The target was the ribosomal subunit interface protein from Bacillales.

Target sequence: MIRFEIHGDNLTITDAIRNYIEEKIGKLERYFNDVPNAVAHVKVKTYSNSATKIEVTIPLKNVTLRAEERNDDLYAGIDLINNKLERQVSKI

Starting nanobody, numbered sequentially along the chain like the target: QVQLQESGGGLVQAGGSLRLSCAASGNTSGIAFMGWYRQAPGKEREFVAGIVRSDTFYADSVKGRFTISRDNAKNTVYLQMNSLKPEDTAVYYCAADDYRLFREYWGQGTQVTVSS

The two are predicted to dock like this:
Amino acid sequence: MIRFEIHGDNLTITDAIRNYIEEKIGKLERYFNDVPNAVAHVKVKTYSNSATKIEVTIPLKNVTLRAEERNDDLYAGIDLINNKLERQVSKI
Amino acid sequence: QVQLQESGGGLVQAGGSLRLSCAASGNTSGIAFMGWYRQAPGKEREFVAGIVRSDTFYADSVKGRFTISRDNAKNTVYLQMNSLKPEDTAVYYCAADDYRLFREYWGQGTQVTVSS
Repeated sequence: MIRFEIHGDNLTITDAIRNYIEEKIGKLERYFNDVPNAVAHVKVKTYSNSATKIEVTIPLKNVTLRAEERNDDLYAGIDLINNKLERQVSKI
Repeated sequence: QVQLQESGGGLVQAGGSLRLSCAASGNTSGIAFMGWYRQAPGKEREFVAGIVRSDTFYADSVKGRFTISRDNAKNTVYLQMNSLKPEDTAVYYCAADDYRLFREYWGQGTQVTVSS
């Protein structure tokens, strides 16, 4: 079960955004056979030009998964982050 | 700038079905998420179902019984509720999230009452 610690820098993370992060990235637990209670650290930051940066860090026993993405569409950014993390974890 | 109009609530016997609708109007260009939450008396509002593009998400308590769908041409989201239980009794709220403004829009709510 992945626990989520989600932080918005100078912005409020809506319930919709929180749920989408948890549902999308939470499915990575199917690859975490030996890490019960993993914690995903999520940081979301906006810039003056409407771009949004998302950073996700998941410390595991022998590796730390990390991805970041900058995107005008936060939901598209979350999708891209998930793809990057999935590629990392599938190689373990 | 976004208005949400819910419909379809009402009284139904346990085992019955209802279909909720939520139409979005106004400036919907930044709306990626649409979904449903519910609040029973004396309880906190809880997530029910959501849709982003073609991805659908459900609370565990409704999986297999509720189905969310979206008609993009009408900017309308639907919640088909089957096999209703008294525990499903709540005010159901439509929600939409604007990813550009980080703003969540809410409908006024529609009452669903499931009698045993």

All structures and binding outcomes here are computed predictions, with no affinity measurements behind them.

Trial 1, D97->Y in the binder's CDR3, was predicted to weaken binding. The aspartate had hydrogen-bonded to target T14 and Y75 and packed against both, as well as A16. The tyrosine variant could not be placed reliably, perhaps because a ring was too bulky for this polar site. The starting design was kept.

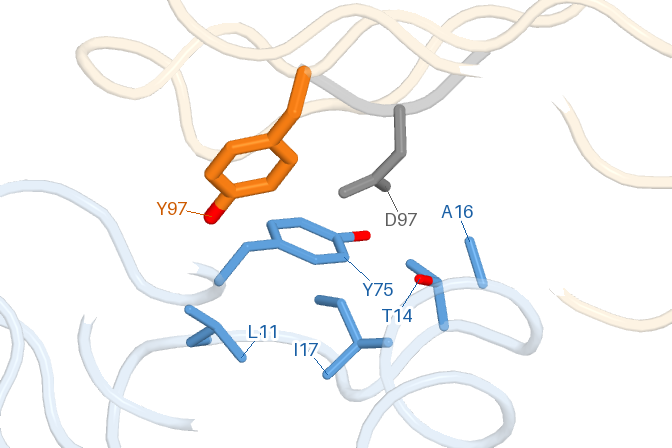
D97->Y near target T14, A16 and Y75, with the old side chain gray, the new one orange and target residues blue. The close-ups each come from a single predicted structure, whose polar contacts are dashed; the text goes by what most predictions agree on, which may be fewer bonds.

Trial 2, F102->W in CDR3, was expected to give a weaker binder. F102 had rested in a largely hydrophobic patch formed by target L11, I17, V44, T46 and L74. Tryptophan kept most of that packing and hydrogen-bonded to T46, while binder Y37 gained a hydrogen bond to the backbone of target A16 and binder Y99 lost touch with target D72. These contacts did not clearly explain the decline, though the larger ring may have fitted less well.

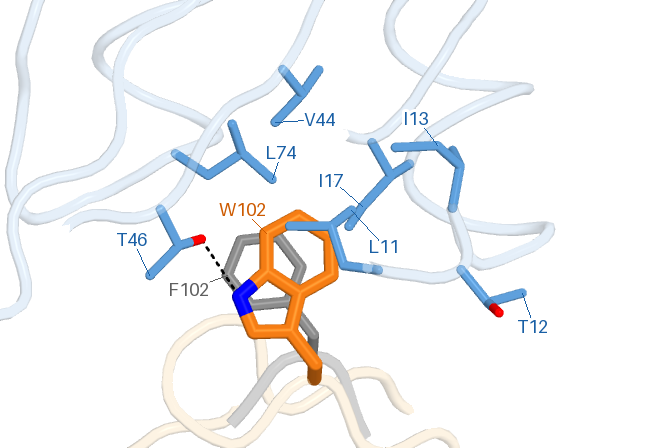
F102->W among target L11, I17, V44, T46 and L74.

In trial 3, F57->S in CDR2 was predicted to be beneficial. Serine gave up the ring's packing on the helical target residues Y20 and E23 and made no lasting contact of its own, and binder Y99 lost its packing on target D72. However, binder D55 gained a hydrogen bond to target Y20, suggesting that the ring's removal let the aspartate settle better. This became the best design so far.

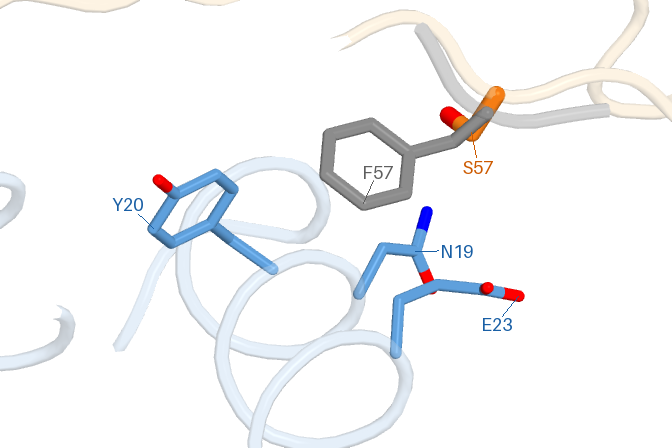
F57->S beside target N19, Y20 and E23.

Trial 4 added D55->Y in CDR2, and the variant was predicted to bind far worse. Besides its hydrogen bond to target Y20, D55 had formed a salt bridge with target K24, though it lay near the like charge of D79. No dependable complex emerged with tyrosine, which apparently could not replace those polar contacts in this version of the loop.

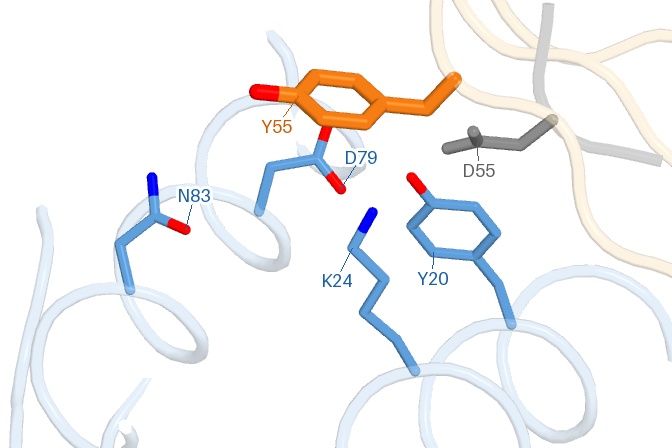
D55->Y near target Y20, K24 and D79.

Trial 5, D97->S/R103->S in CDR3, was predicted to be strongly deleterious. The binding mode became uncertain. Serine was probably too short to bridge target T14 and Y75 as D97 had, whereas R103 had only grazed T14, but the two effects could not be separated.

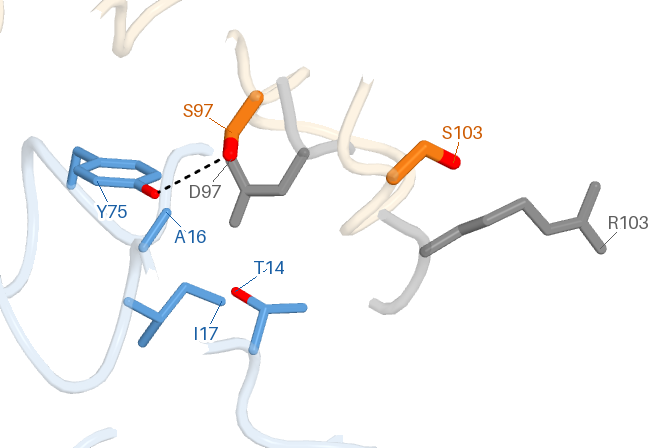
D97->S/R103->S with target T14, A16, I17 and Y75.

For trial 6, F33->W in CDR1, the prediction was weaker binding. Tryptophan packed on target A16 and Y75 just as phenylalanine had, and binder D97 additionally reached target I17. The contacts offered no clear reason for the loss.

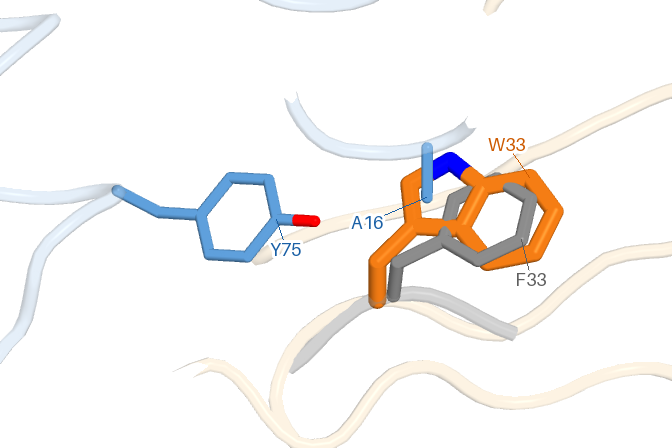
F33->W against target A16 and Y75.

Trial 7, D55->N, was expected to give a much weaker binder. Asparagine preserved the hydrogen bond to target Y20 but lost the salt bridge with K24, along with the likely repulsion from D79. For a small side chain here, attraction to the lysine seemed to outweigh that repulsion.

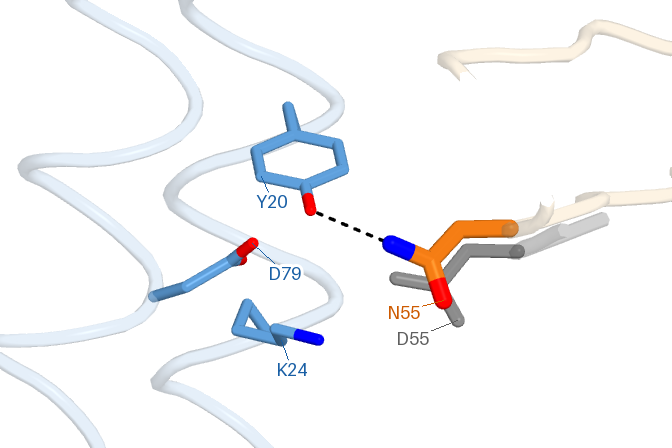
D55->N near target Y20, K24 and D79.

In trial 8, R100->S in CDR3 was predicted to weaken binding sharply. R100 had only brushed target D72, so direct contacts did not explain why the variant lacked a credible placement. The arginine may have supported the loop's shape or supplied positive charge near an acidic stretch of the target.

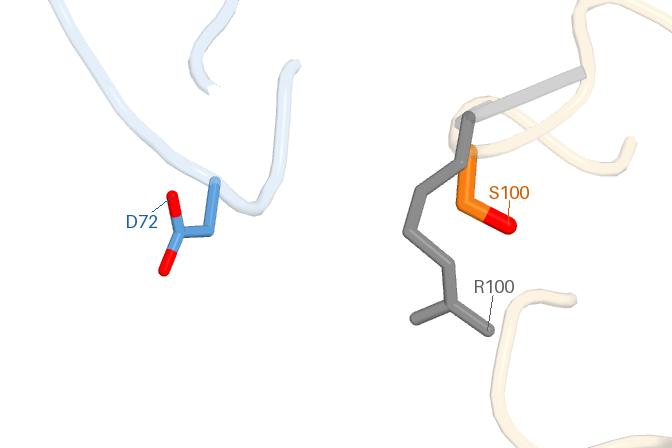
R100->S near target D72, with the variant laid onto the earlier design's pose.

Trial 9, E104->I in CDR3, was predicted to strengthen binding. The glutamate had packed on target T14 and hydrogen-bonded to the backbone of D15, but had also put a negative charge beside that acidic residue. Isoleucine kept only the T14 packing. Elsewhere, binder framework residues Y37 and F47 gained packing on target D15 and N19 respectively, and binder D97 on target I17. Removing the repulsion plausibly let the nanobody sit closer to this helix. The best design so far now carried S57 and I104.

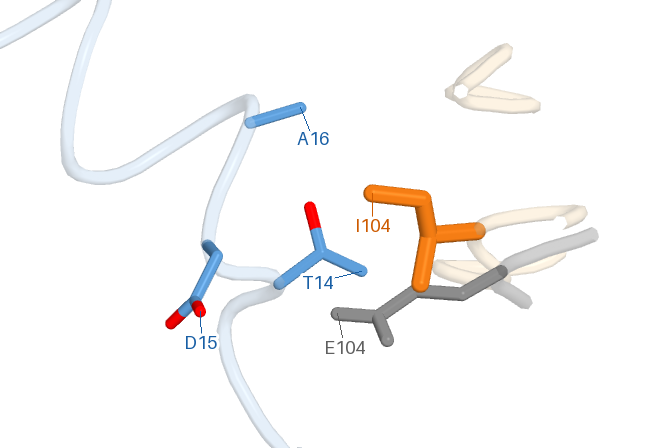
E104->I beside target T14, D15 and A16.

Trial 10 tried D55->Y on this new background, where it was predicted to be highly deleterious. D55 had still been bonding to target Y20 and K24, and the tyrosine variant could not be positioned with any certainty. The change at binder position 104 had evidently not made those contacts dispensable.

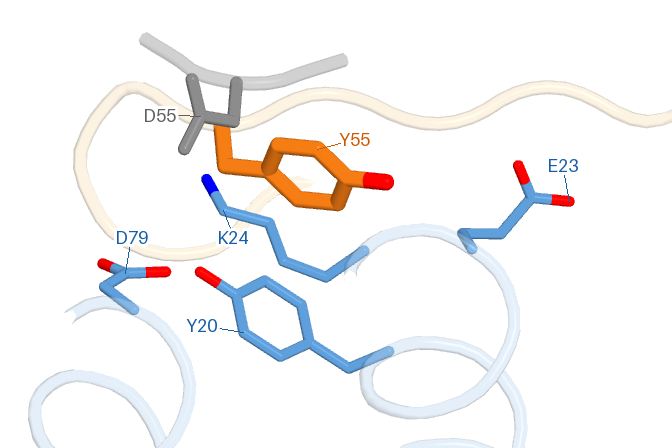
D55->Y near target Y20, E23, K24 and D79.

With A32->G/R53->Y, the trial 11 design was predicted to bind much worse. A32 in CDR1 had packed on target Y75, and R53 in CDR2 had formed salt bridges with target D73 and D79. The edits removed both a methyl group and a complementary charge, and no convincing complex remained. This trial alone could not apportion the loss.

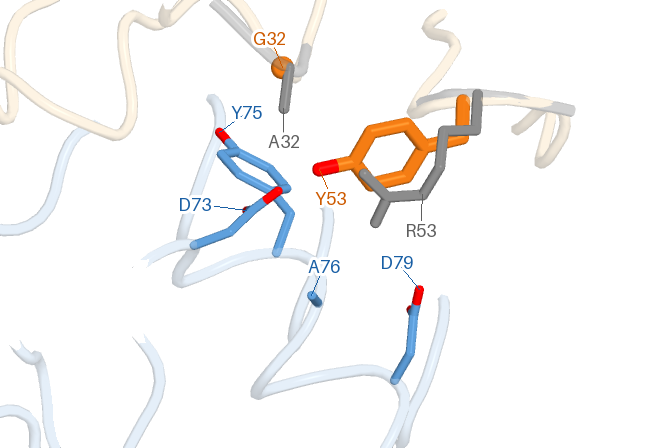
A32->G/R53->Y near target D73, Y75 and D79, with the variant laid onto the earlier design's pose.

Trial 12, F102->P, was expected to produce a far weaker binder. Its binding mode was unresolved. Proline probably could not reach across the target patch around L11, I17 and L74 as phenylalanine had, and may also have distorted the CDR3 backbone.

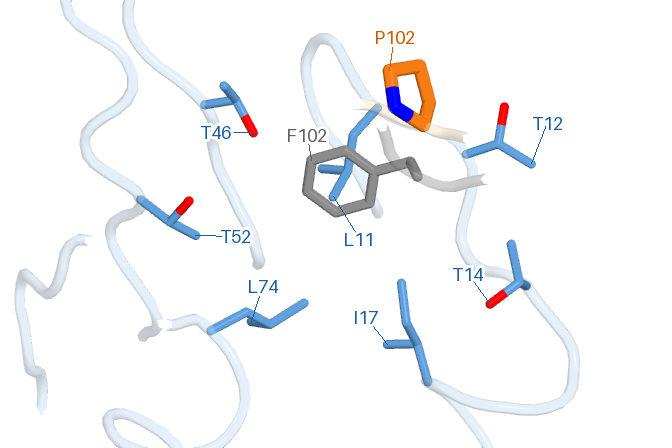
F102->P near target L11, I17, T46 and L74.

In trial 13, Y99->R in CDR3 was predicted to weaken binding greatly. Y99 had packed on target D72, D73 and Y75. Although arginine might seem a match for the aspartates, the variant found no reliable placement, suggesting that the flat ring mattered more here than charge pairing.

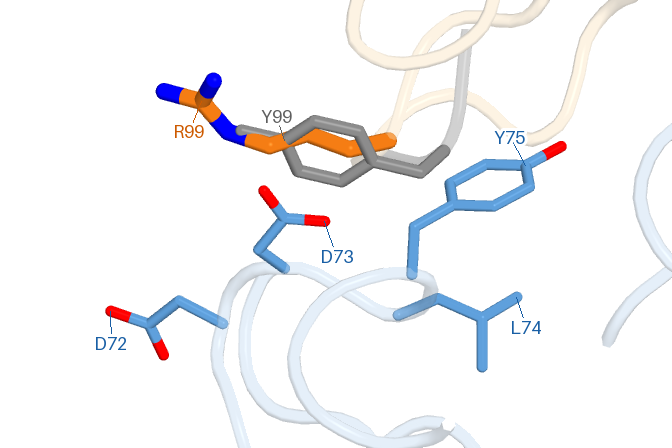
Y99->R beside target D72, D73 and Y75.

Trial 14, F102->H, was predicted to bind far worse. Histidine retained an aromatic ring, yet the complex was poorly defined. A smaller, more polar ring was probably ill suited to the target's aliphatic L11, I17, V44 and L74, on which phenylalanine had packed.

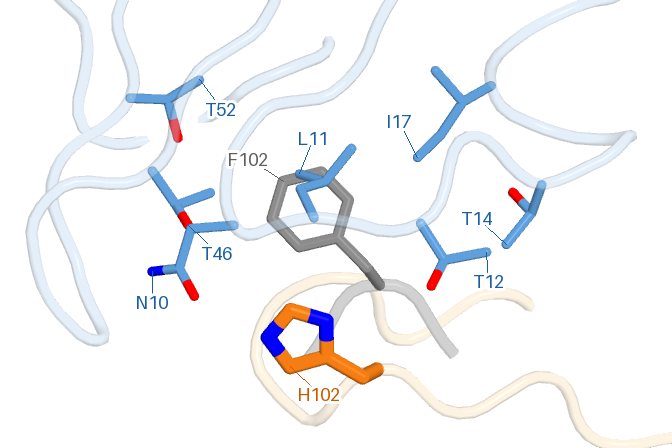
F102->H near target L11, I17 and T46.

Trial 15 made R53->Y alone, and the edit was predicted to be deleterious. Tyrosine replaced the salt bridges to target D73 and D79 with a hydrogen bond to D73, probably a poorer match for this acidic surface. The loss was milder than in trial 11, implying that A32->G had added damage there.

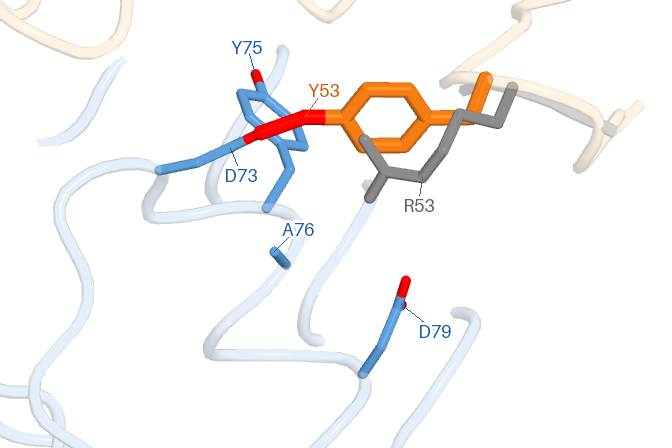
R53->Y near target D73, Y75 and D79.

For trial 16, D97->F, much weaker binding was predicted. Phenylalanine could not reproduce the aspartate's hydrogen bonds to target T14 and Y75, and no trustworthy pose was obtained. Hydrophobic bulk apparently did not compensate, despite the nearby target A16 and I17.

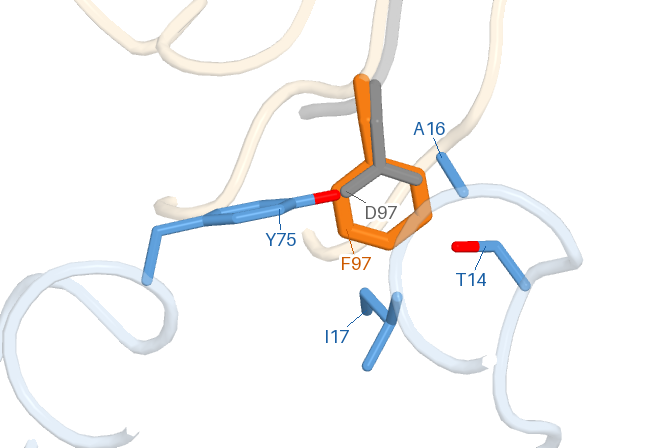
D97->F near target T14, A16, I17 and Y75, with the variant laid onto the earlier design's pose.

Trial 17, D97->N, was predicted to be severely deleterious. Even this similarly sized side chain left the binding mode in doubt. Together with the tyrosine and phenylalanine results, that suggested a need for the carboxylate itself, perhaps to accept hydrogen bonds from both target T14 and Y75.

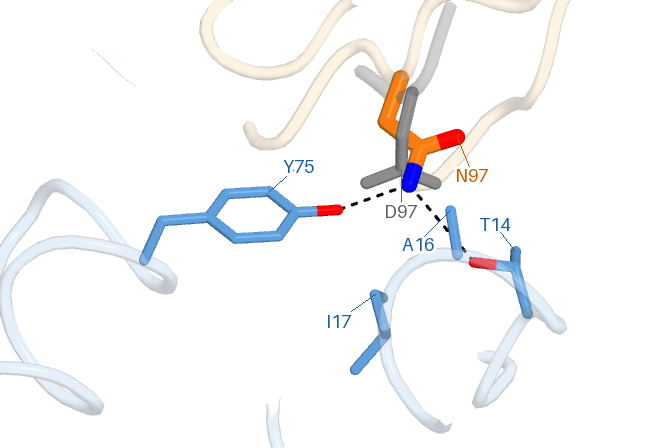
D97->N near target T14, A16, I17 and Y75.

Trial 18, D55->Y/S57->F, was expected to give a stronger binder. Y55 gave up the aspartate's bonds to target Y20 and K24 and its unfavorable proximity to D79. Instead it packed on Y20, E23 and K24 and hydrogen-bonded to E23. F57 covered target N19, Y20 and E23, where serine had by then touched only E23. Binder Y37 gained a hydrogen bond to the backbone of target A16 and binder I104 packed on that residue, while binder D97 lost contact with target I17.

This design differed from that of trial 10 only at position 57, so Y55 appeared to depend on F57, perhaps because the rings formed a continuous surface against the target helix. Both edits were carried into the best design so far.

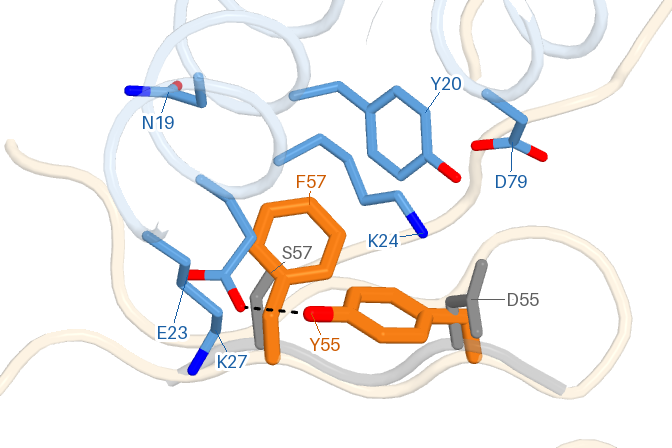
D55->Y/S57->F along target N19, Y20, E23 and K24.

In trial 19, R103->K in CDR3 was predicted to weaken binding markedly. Lysine conserved the charge, but the variant could not be placed dependably. The arginine's marginal contact with target T14 did not explain this, and it may instead have helped to organize the loop.

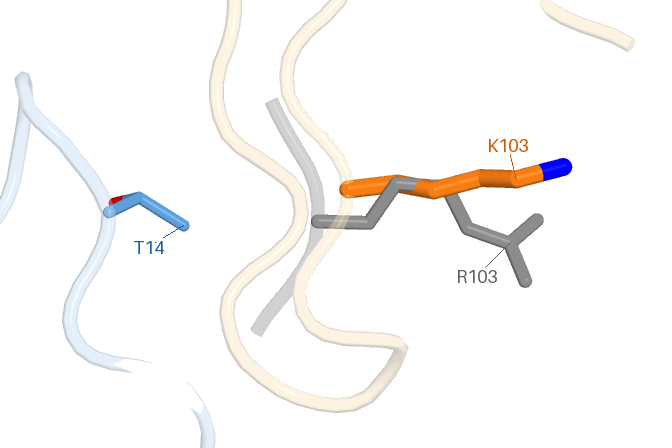
R103->K near target T14.

The best design overall came from trial 18 and was predicted to bind far better than the starting nanobody, with a confidently modelled interface. Its net edits were D55->Y/E104->I, since position 57 had returned to phenylalanine.

Final sequence: QVQLQESGGGLVQAGGSLRLSCAASGNTSGIAFMGWYRQAPGKEREFVAGIVRSYTFYADSVKGRFTISRDNAKNTVYLQMNSLKPEDTAVYYCAADDYRLFRIYWGQGTQVTVSS

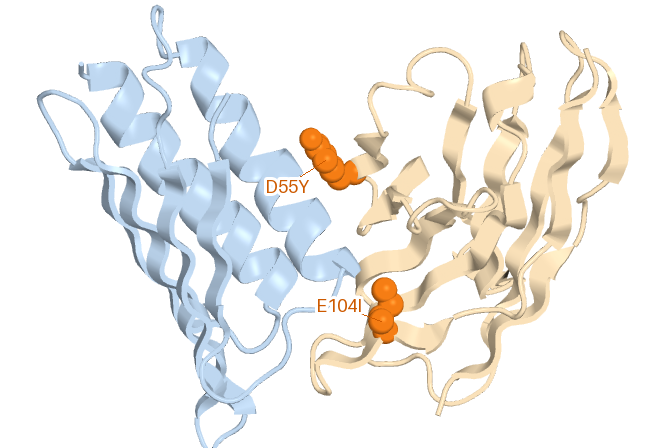
The whole final complex, with the target pale blue, the binder pale orange and side chains that differ from the start as orange spheres.

For this target, the predictions favored an interface anchored by the binder's CDR3. D97 supplied a carboxylate between target T14 and Y75, Y99 laid a ring against target D72, D73 and Y75, and F102 covered the hydrophobic patch around target L11, I17, V44 and L74. Every replacement tried at these positions was predicted to bind worse, even asparagine at 97 and tryptophan or histidine at 102. Binder R100 and R103 were also worth retaining despite their scant contacts.

Around that core, the predictions favored binder A32 and F33 against target Y75, a positive charge at binder position 53 facing target D73, and a nonpolar side chain at binder position 104, avoiding an acid beside target D15. Along the target helix bearing Y20, E23 and K24, binder positions 55 and 57 were best chosen together. Y55 with F57 gave the best predicted binding, whereas serine at 57 did well only with aspartate at 55, and pairing that serine with tyrosine or asparagine was strongly disfavored.